A methionine on a helix of the target lay at the heart of the binding site, with other hydrophobic side chains around it, glutamates to one side and a loop bearing phenylalanine and prolines to the other. The target was the ubiquitin-like-conjugating enzyme ATG10 from Agaricales, and the binder was a helical miniprotein of 69 residues.

Target sequence: MFLRTQFESACKGYAAKHQHKHWSWSSGYLSRTSLLHRSSHTLNDGDEDPATAPPALHDLLTVQQYVVYSPTFRVPTFYFTIHDSTGAPLPLADIVHSSLFKFPPDSETTTFALTLPAATFPLLSQGEHPILGTPCWYLHPCESDAAVSELLSEIQQVGWSEEMKLVGWMEMWFMTVGTVLDV

Starting binder: SLVEKLIRFLEELAEDIRRAAKDDPEAGERVGRKLLAFIFRFASPYLSRREQRRFERAIRRGLRRIRAQ

The two are predicted to dock like this:
């Protein structure tokens, strides 16, 4: 669990250590923009050759990704927007079948939420970016601290500075999110 | 194919774990086992038995690379 100032230090340290991920710090949050494909898991084996042609423009999606502090849960929360090539926002069914998801979740979906089987909370929900105020999707942060704590229990942090511990926490958090999303 | 995309994802995640745990590769392997087992659990319904075995072999390779630092 983080204080807000610890979150800021963790984010800046993570972005500096992992420059190949292209995260940028803005007053209060990390952000980056990605281009993704509309359908990542509907492809047959071997029917698409990435060396032969670029995706058609209507298959490209623009994803804006954010990492924002949650004062209620005292952890980072992942927010994003996803739009097609015309700038239209995607409905949830298209989001979960996009290349943002590593595999299509077998889940209960509604217009406003995605809930995995046996989960007590939705995986995805809609809400406003806590700083920008724009409509976003977000991963529910309620289990984040427990998941990261479980991973950190496997690591001896002998001689680690506060900065190294904060960046390490952030690394485990991104790995946890990375089990579901392309982050 | 789906299994090939998942294997590329696995390899990227294993590299992230390697970087984070360069000073303690055994801890990196333990973290890796938990994360990759989670991915396999959620991905396996979408994979054939042959694809599942291929993915499991990729998991073992990734864990060896984390350990071998």

However plausible, all structures and binding effects here were computed, not measured. Each candidate was made from the reference, the best design so far, and compared with it. Mutated residues always belong to the binder, and the partners they touch to the target.

The first candidate changed Leu35 to Phe in helix 2, where the leucine had rested against the target's central Met175 and its neighbours Leu151 and Thr179. Predicted binding was weaker. No reliable pose emerged, but a rigid aromatic ring may have been too bulky for a space that suited leucine.

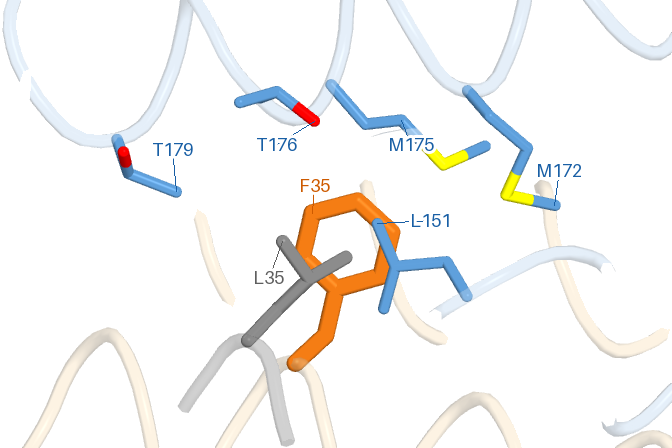
Leu35 to Phe, with the old side chain in gray, the new one in orange and target residues including Leu151, Met175 and Thr179 in blue. Only one of the repeated predictions is pictured each time, with dashes for its possible hydrogen bonds; only those that persist from model to model count as bonds in the text.

Ser1 to Ala altered the binder's N-terminus, which only grazed the target's Asn44 and Asp45. The mutation was predicted to be neutral and was not kept. The complex could not be placed with confidence, though a terminal residue with so little contact probably had little to lose.

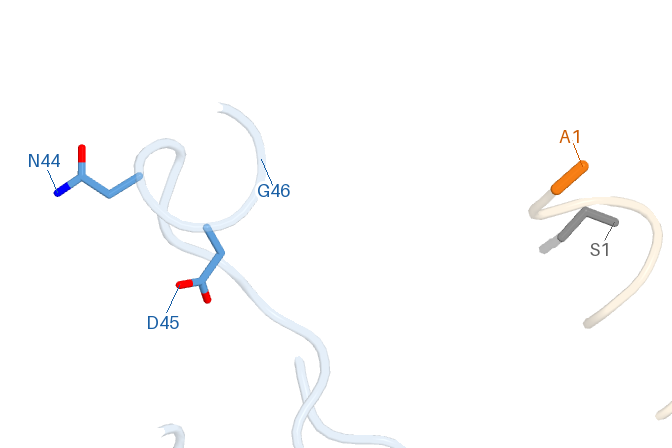
Ser1 to Ala near target Asn44, Asp45 and Gly46.

Another candidate combined Ser1 to Asn, Val31 to Asn and Phe42 to Trp. In helix 2, Val31 had nestled among the target's Leu151, Glu154, Ile155 and Met172, while Phe42 lay against Phe103. The combination was inferior by the score and gave no dependable pose. Burying a polar amide among mostly hydrophobic groups was a plausible cost, but the larger ring at position 42 could also have contributed.

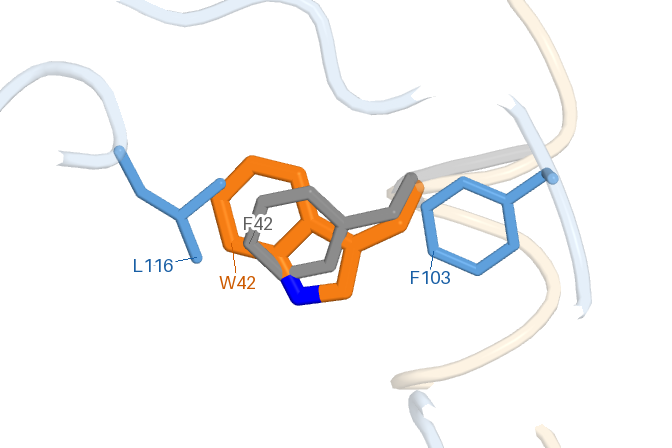
Phe42 to Trp, overlaid on the reference pose, with target Phe103 and Leu116.

Leu13 to Ala, Val31 to Phe and Phe42 to Gln came together, changing the same two helix 2 positions and a helix 1 leucine that touched the target's Met175. This set was predicted to be harmful. Its geometry was uncertain, and lost hydrophobic surface at positions 13 and 42 could not be separated from possible crowding at 31.

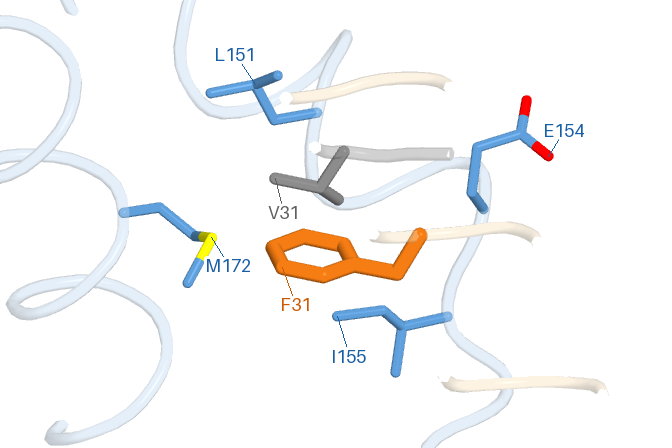
Val31 to Phe among target Leu151, Glu154, Ile155 and Met172.

The next candidate carried Asp16 to Glu, Ala27 to Leu and Tyr46 to Val. Asp16 had formed a salt bridge with the target's Lys21, Ala27 had touched Ile155, and Tyr46 had hydrogen-bonded to the backbone of Pro104 and Asp106. Predicted binding weakened, and no trustworthy arrangement was found. Valine lacks the hydroxyl for such bonds, although either of the other mutations might have mattered as much.

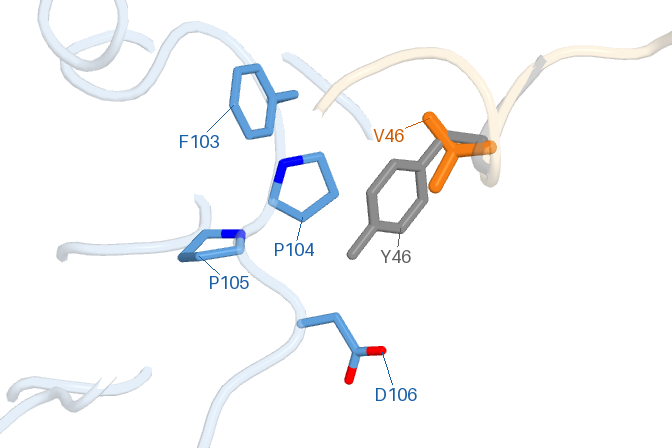
Tyr46 to Val, overlaid on the reference pose, beside the target loop from Phe103 to Asp106.

Ser1 to Tyr put a large ring at the terminus that had brushed the target's Asn44 and Asp45. It was predicted to be harmless but no improvement, so the reference stood. The tyrosine found no lasting partner, and new contacts from binder Lys5 to the target's Lys102 and the backbone of Phe101 brought no evident benefit.

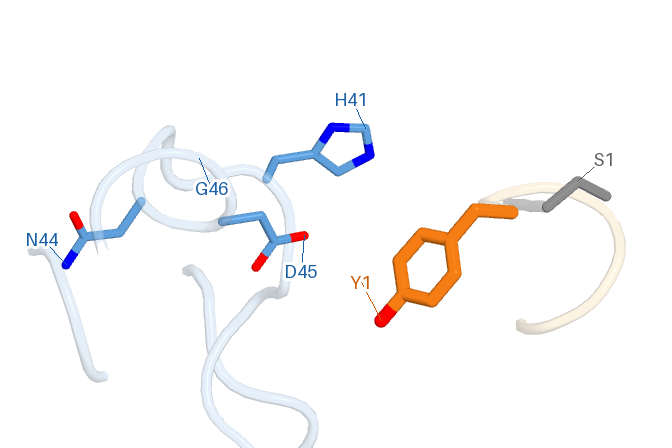
Ser1 to Tyr near target His41, Asn44 and Asp45.

Leu35 to Gly removed the side chain that met the target's Leu151, Met175 and Thr179. The mutation was predicted to be deleterious. The pose was unresolved, but glycine would be expected to leave a cavity and loosen the helix. Together with the phenylalanine result, this suggested a need for a hydrophobic side chain of about leucine's size.

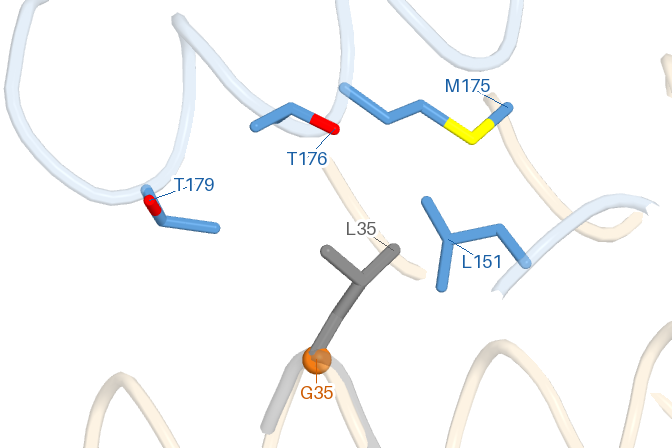
Leu35 to Gly, overlaid on the reference pose, with target Leu151, Met175 and Thr179.

Ala27 to Ile enlarged a helix 2 residue that sat against the target's Ile155. By the score this candidate was inferior, and it yielded no convincing pose. There may have been room for little more than a methyl group, a reading that also fitted the earlier candidate with leucine here.

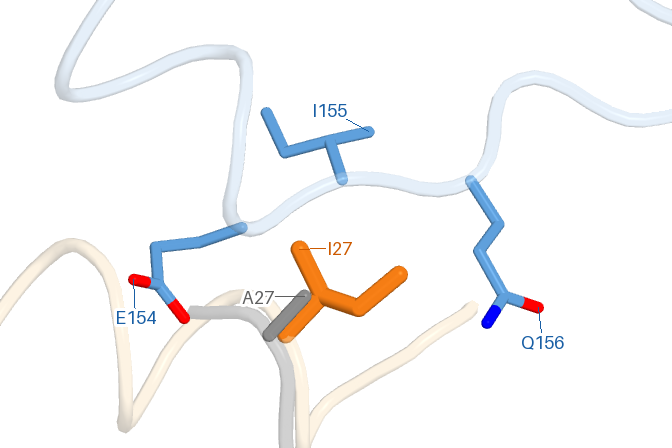
Ala27 to Ile beside target Glu154, Ile155 and Gln156.

Ala21 to Leu enlarged a helix 1 residue that had made no consistent contact with the target. Predicted binding was much stronger, and this candidate became the reference. Leu21 reached the target's Ile155, although binder Val31 and Lys34 lost touch with Leu151. The longer side chain probably filled vacant space and buried hydrophobic surface beyond alanine's reach.

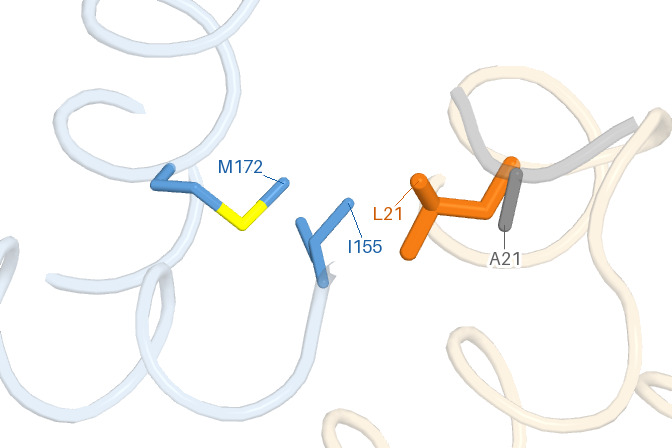
Ala21 to Leu with target Ile155 and Met172.

With Leu21 in place, Arg41 to Lys exchanged one positive residue for another at a helix 2 position without a steady partner. The mutation was predicted to be neutral and was not carried forward. Lysine likewise stayed unengaged, which probably explained the indifference. Elsewhere, binder Lys5 gained a hydrogen bond to the target backbone at Phe101, while Tyr46 lost its bond to Asp106.

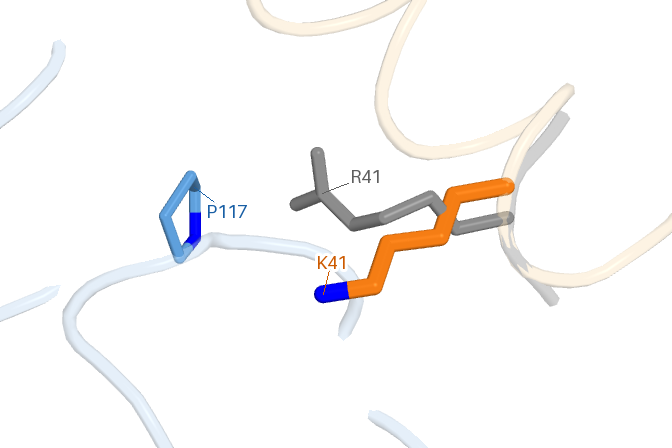
Arg41 to Lys near target Pro117.

Lys34 to Tyr replaced a helix 2 lysine that formed salt bridges with the target's Glu150 and Glu154 and a hydrogen bond to the Glu150 backbone. This was predicted to be severely damaging. Tyrosine leaned on Glu150 and Leu151 and bonded to the backbone of Leu116, while binder Tyr46 again let go of Asp106. The new contacts apparently could not replace a positive charge beside two carboxylates.

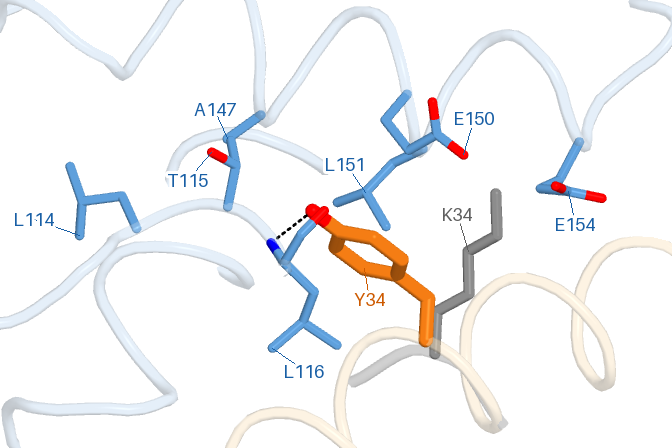
Lys34 to Tyr with target Leu116, Glu150, Leu151 and Glu154.

Lys5 to Ile, Ile17 to Thr and Leu21 to Ser all fell in helix 1. Lys5 had skimmed the target's Ser39, Ile17 had touched Met175, and Leu21 had covered Ile155. The candidate was far inferior by the score. Thr17 still met Met175, but neither Ile5 nor Ser21 held a partner, and binder Phe9 slipped off Gly178 and Thr179. Losing the leucine was a likely cause, given its earlier effect, though the other mutations may have added to the cost.

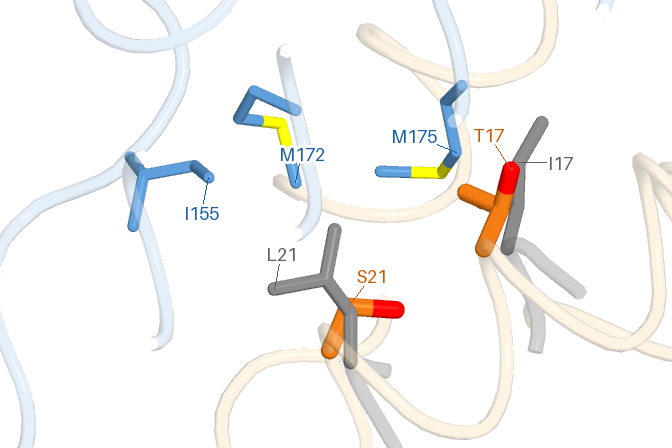
Leu21 to Ser and Ile17 to Thr with target Ile155, Met172 and Met175.

Phe9 to Thr, Ile17 to Thr and Val31 to Trp spanned both helices. Phe9 had contacted the target's Lys102, Gly178 and Thr179, Ile17 lay on Met175, and Val31 sat against Ile155 and Met172. Predicted binding was much weaker, with no well-defined complex. The threonines may have thinned the hydrophobic face, or tryptophan may have overfilled the space valine occupied.

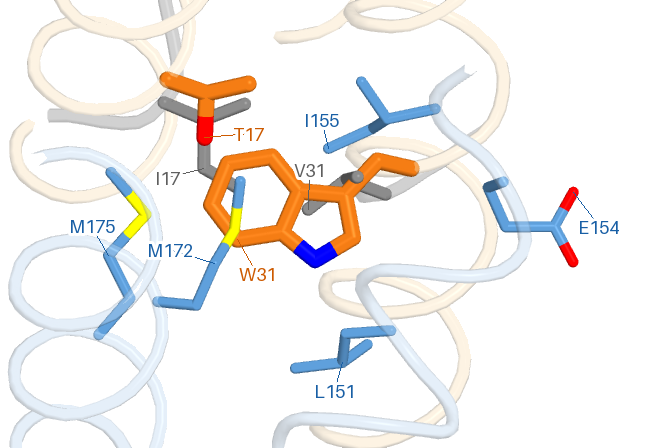
Val31 to Trp and Ile17 to Thr with target Leu151, Ile155, Met172 and Met175.

Glu12 to Leu, Asp16 to Pro and Ala27 to Ile made up another candidate. Glu12 had sat near the like-charged Asp182 of the target, Asp16 had paired with Lys21, and Ala27 had touched Ile155. Together they were predicted to be strongly deleterious, and the pose was uncertain. Proline would remove the salt bridge and could distort helix 1, while isoleucine at 27 had already been unfavorable alone. Any relief of repulsion at position 12 was apparently outweighed.

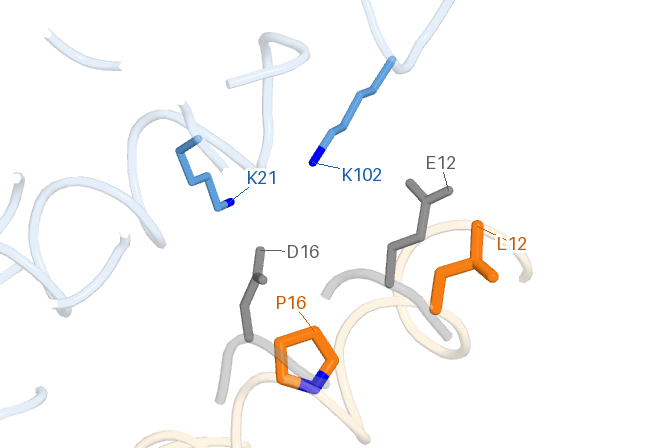
Asp16 to Pro and Glu12 to Leu with target Lys21 and Lys102.

Phe9 to Asp, Arg19 to Glu and Phe38 to Arg each altered charge. Phe9 had rested on the target's Lys102, Gly178 and Thr179, Arg19 in helix 1 on His20, and Phe38 in helix 2 on Thr179. The candidate was superior by the score and became the reference. Arg38 formed a salt bridge with Glu150, which binder Lys34 gave up, lay along Leu151, and hydrogen-bonded to Thr176 and the backbone of Ala147. Asp9 retained only Lys102, Glu19 scarcely reached His20, and binder Glu12 was no longer close to Asp182. The arginine's polar network offered an attractive explanation, but none of these mutations was tested alone.

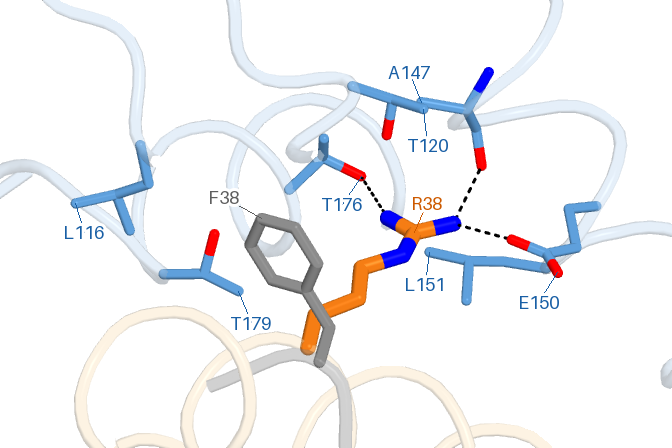
Phe38 to Arg with target Ala147, Glu150, Leu151 and Thr176.

That candidate was the best overall, with predicted binding much stronger than at the start and a confidently modelled interface. It carried Phe9 to Asp, Arg19 to Glu, Ala21 to Leu and Phe38 to Arg.

Final binder: SLVEKLIRDLEELAEDIREALKDDPEAGERVGRKLLARIFRFASPYLSRREQRRFERAIRRGLRRIRAQ

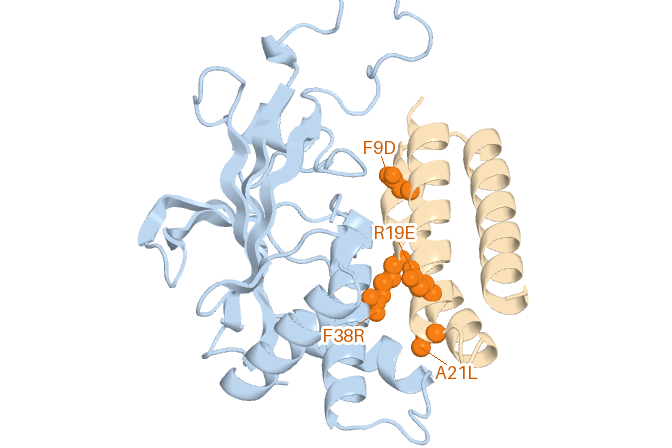
The final complex, with the target in pale blue, the binder in pale orange and the side chains that differ from the start as orange spheres.

The predictions favored a closely fitted aliphatic face on the binder: Leu13, Ile17 and Leu35 around the target's Met175, Val31 against Leu151, Ile155 and Met172, and Leu21 reaching Ile155 and Trp160. Around it they favored complementary charges, with binder Arg30, Lys34 and Arg38 facing the Glu150 and Glu154 pair, and Asp16 facing Lys21. Binder Phe42 and Tyr46 covered the target loop at Phe103 and Pro104.

Single mutations gave the clearest support for leucine at 21 and 35, a small residue at 27 and a positive one at 34, while positions 1 and 41 mattered little. The predictions argued against an aromatic ring at 34 or 35, glycine at 35 and added bulk at 27, and, less certainly because they came in combinations, against polar or bulky residues at 31 and proline within helix 1.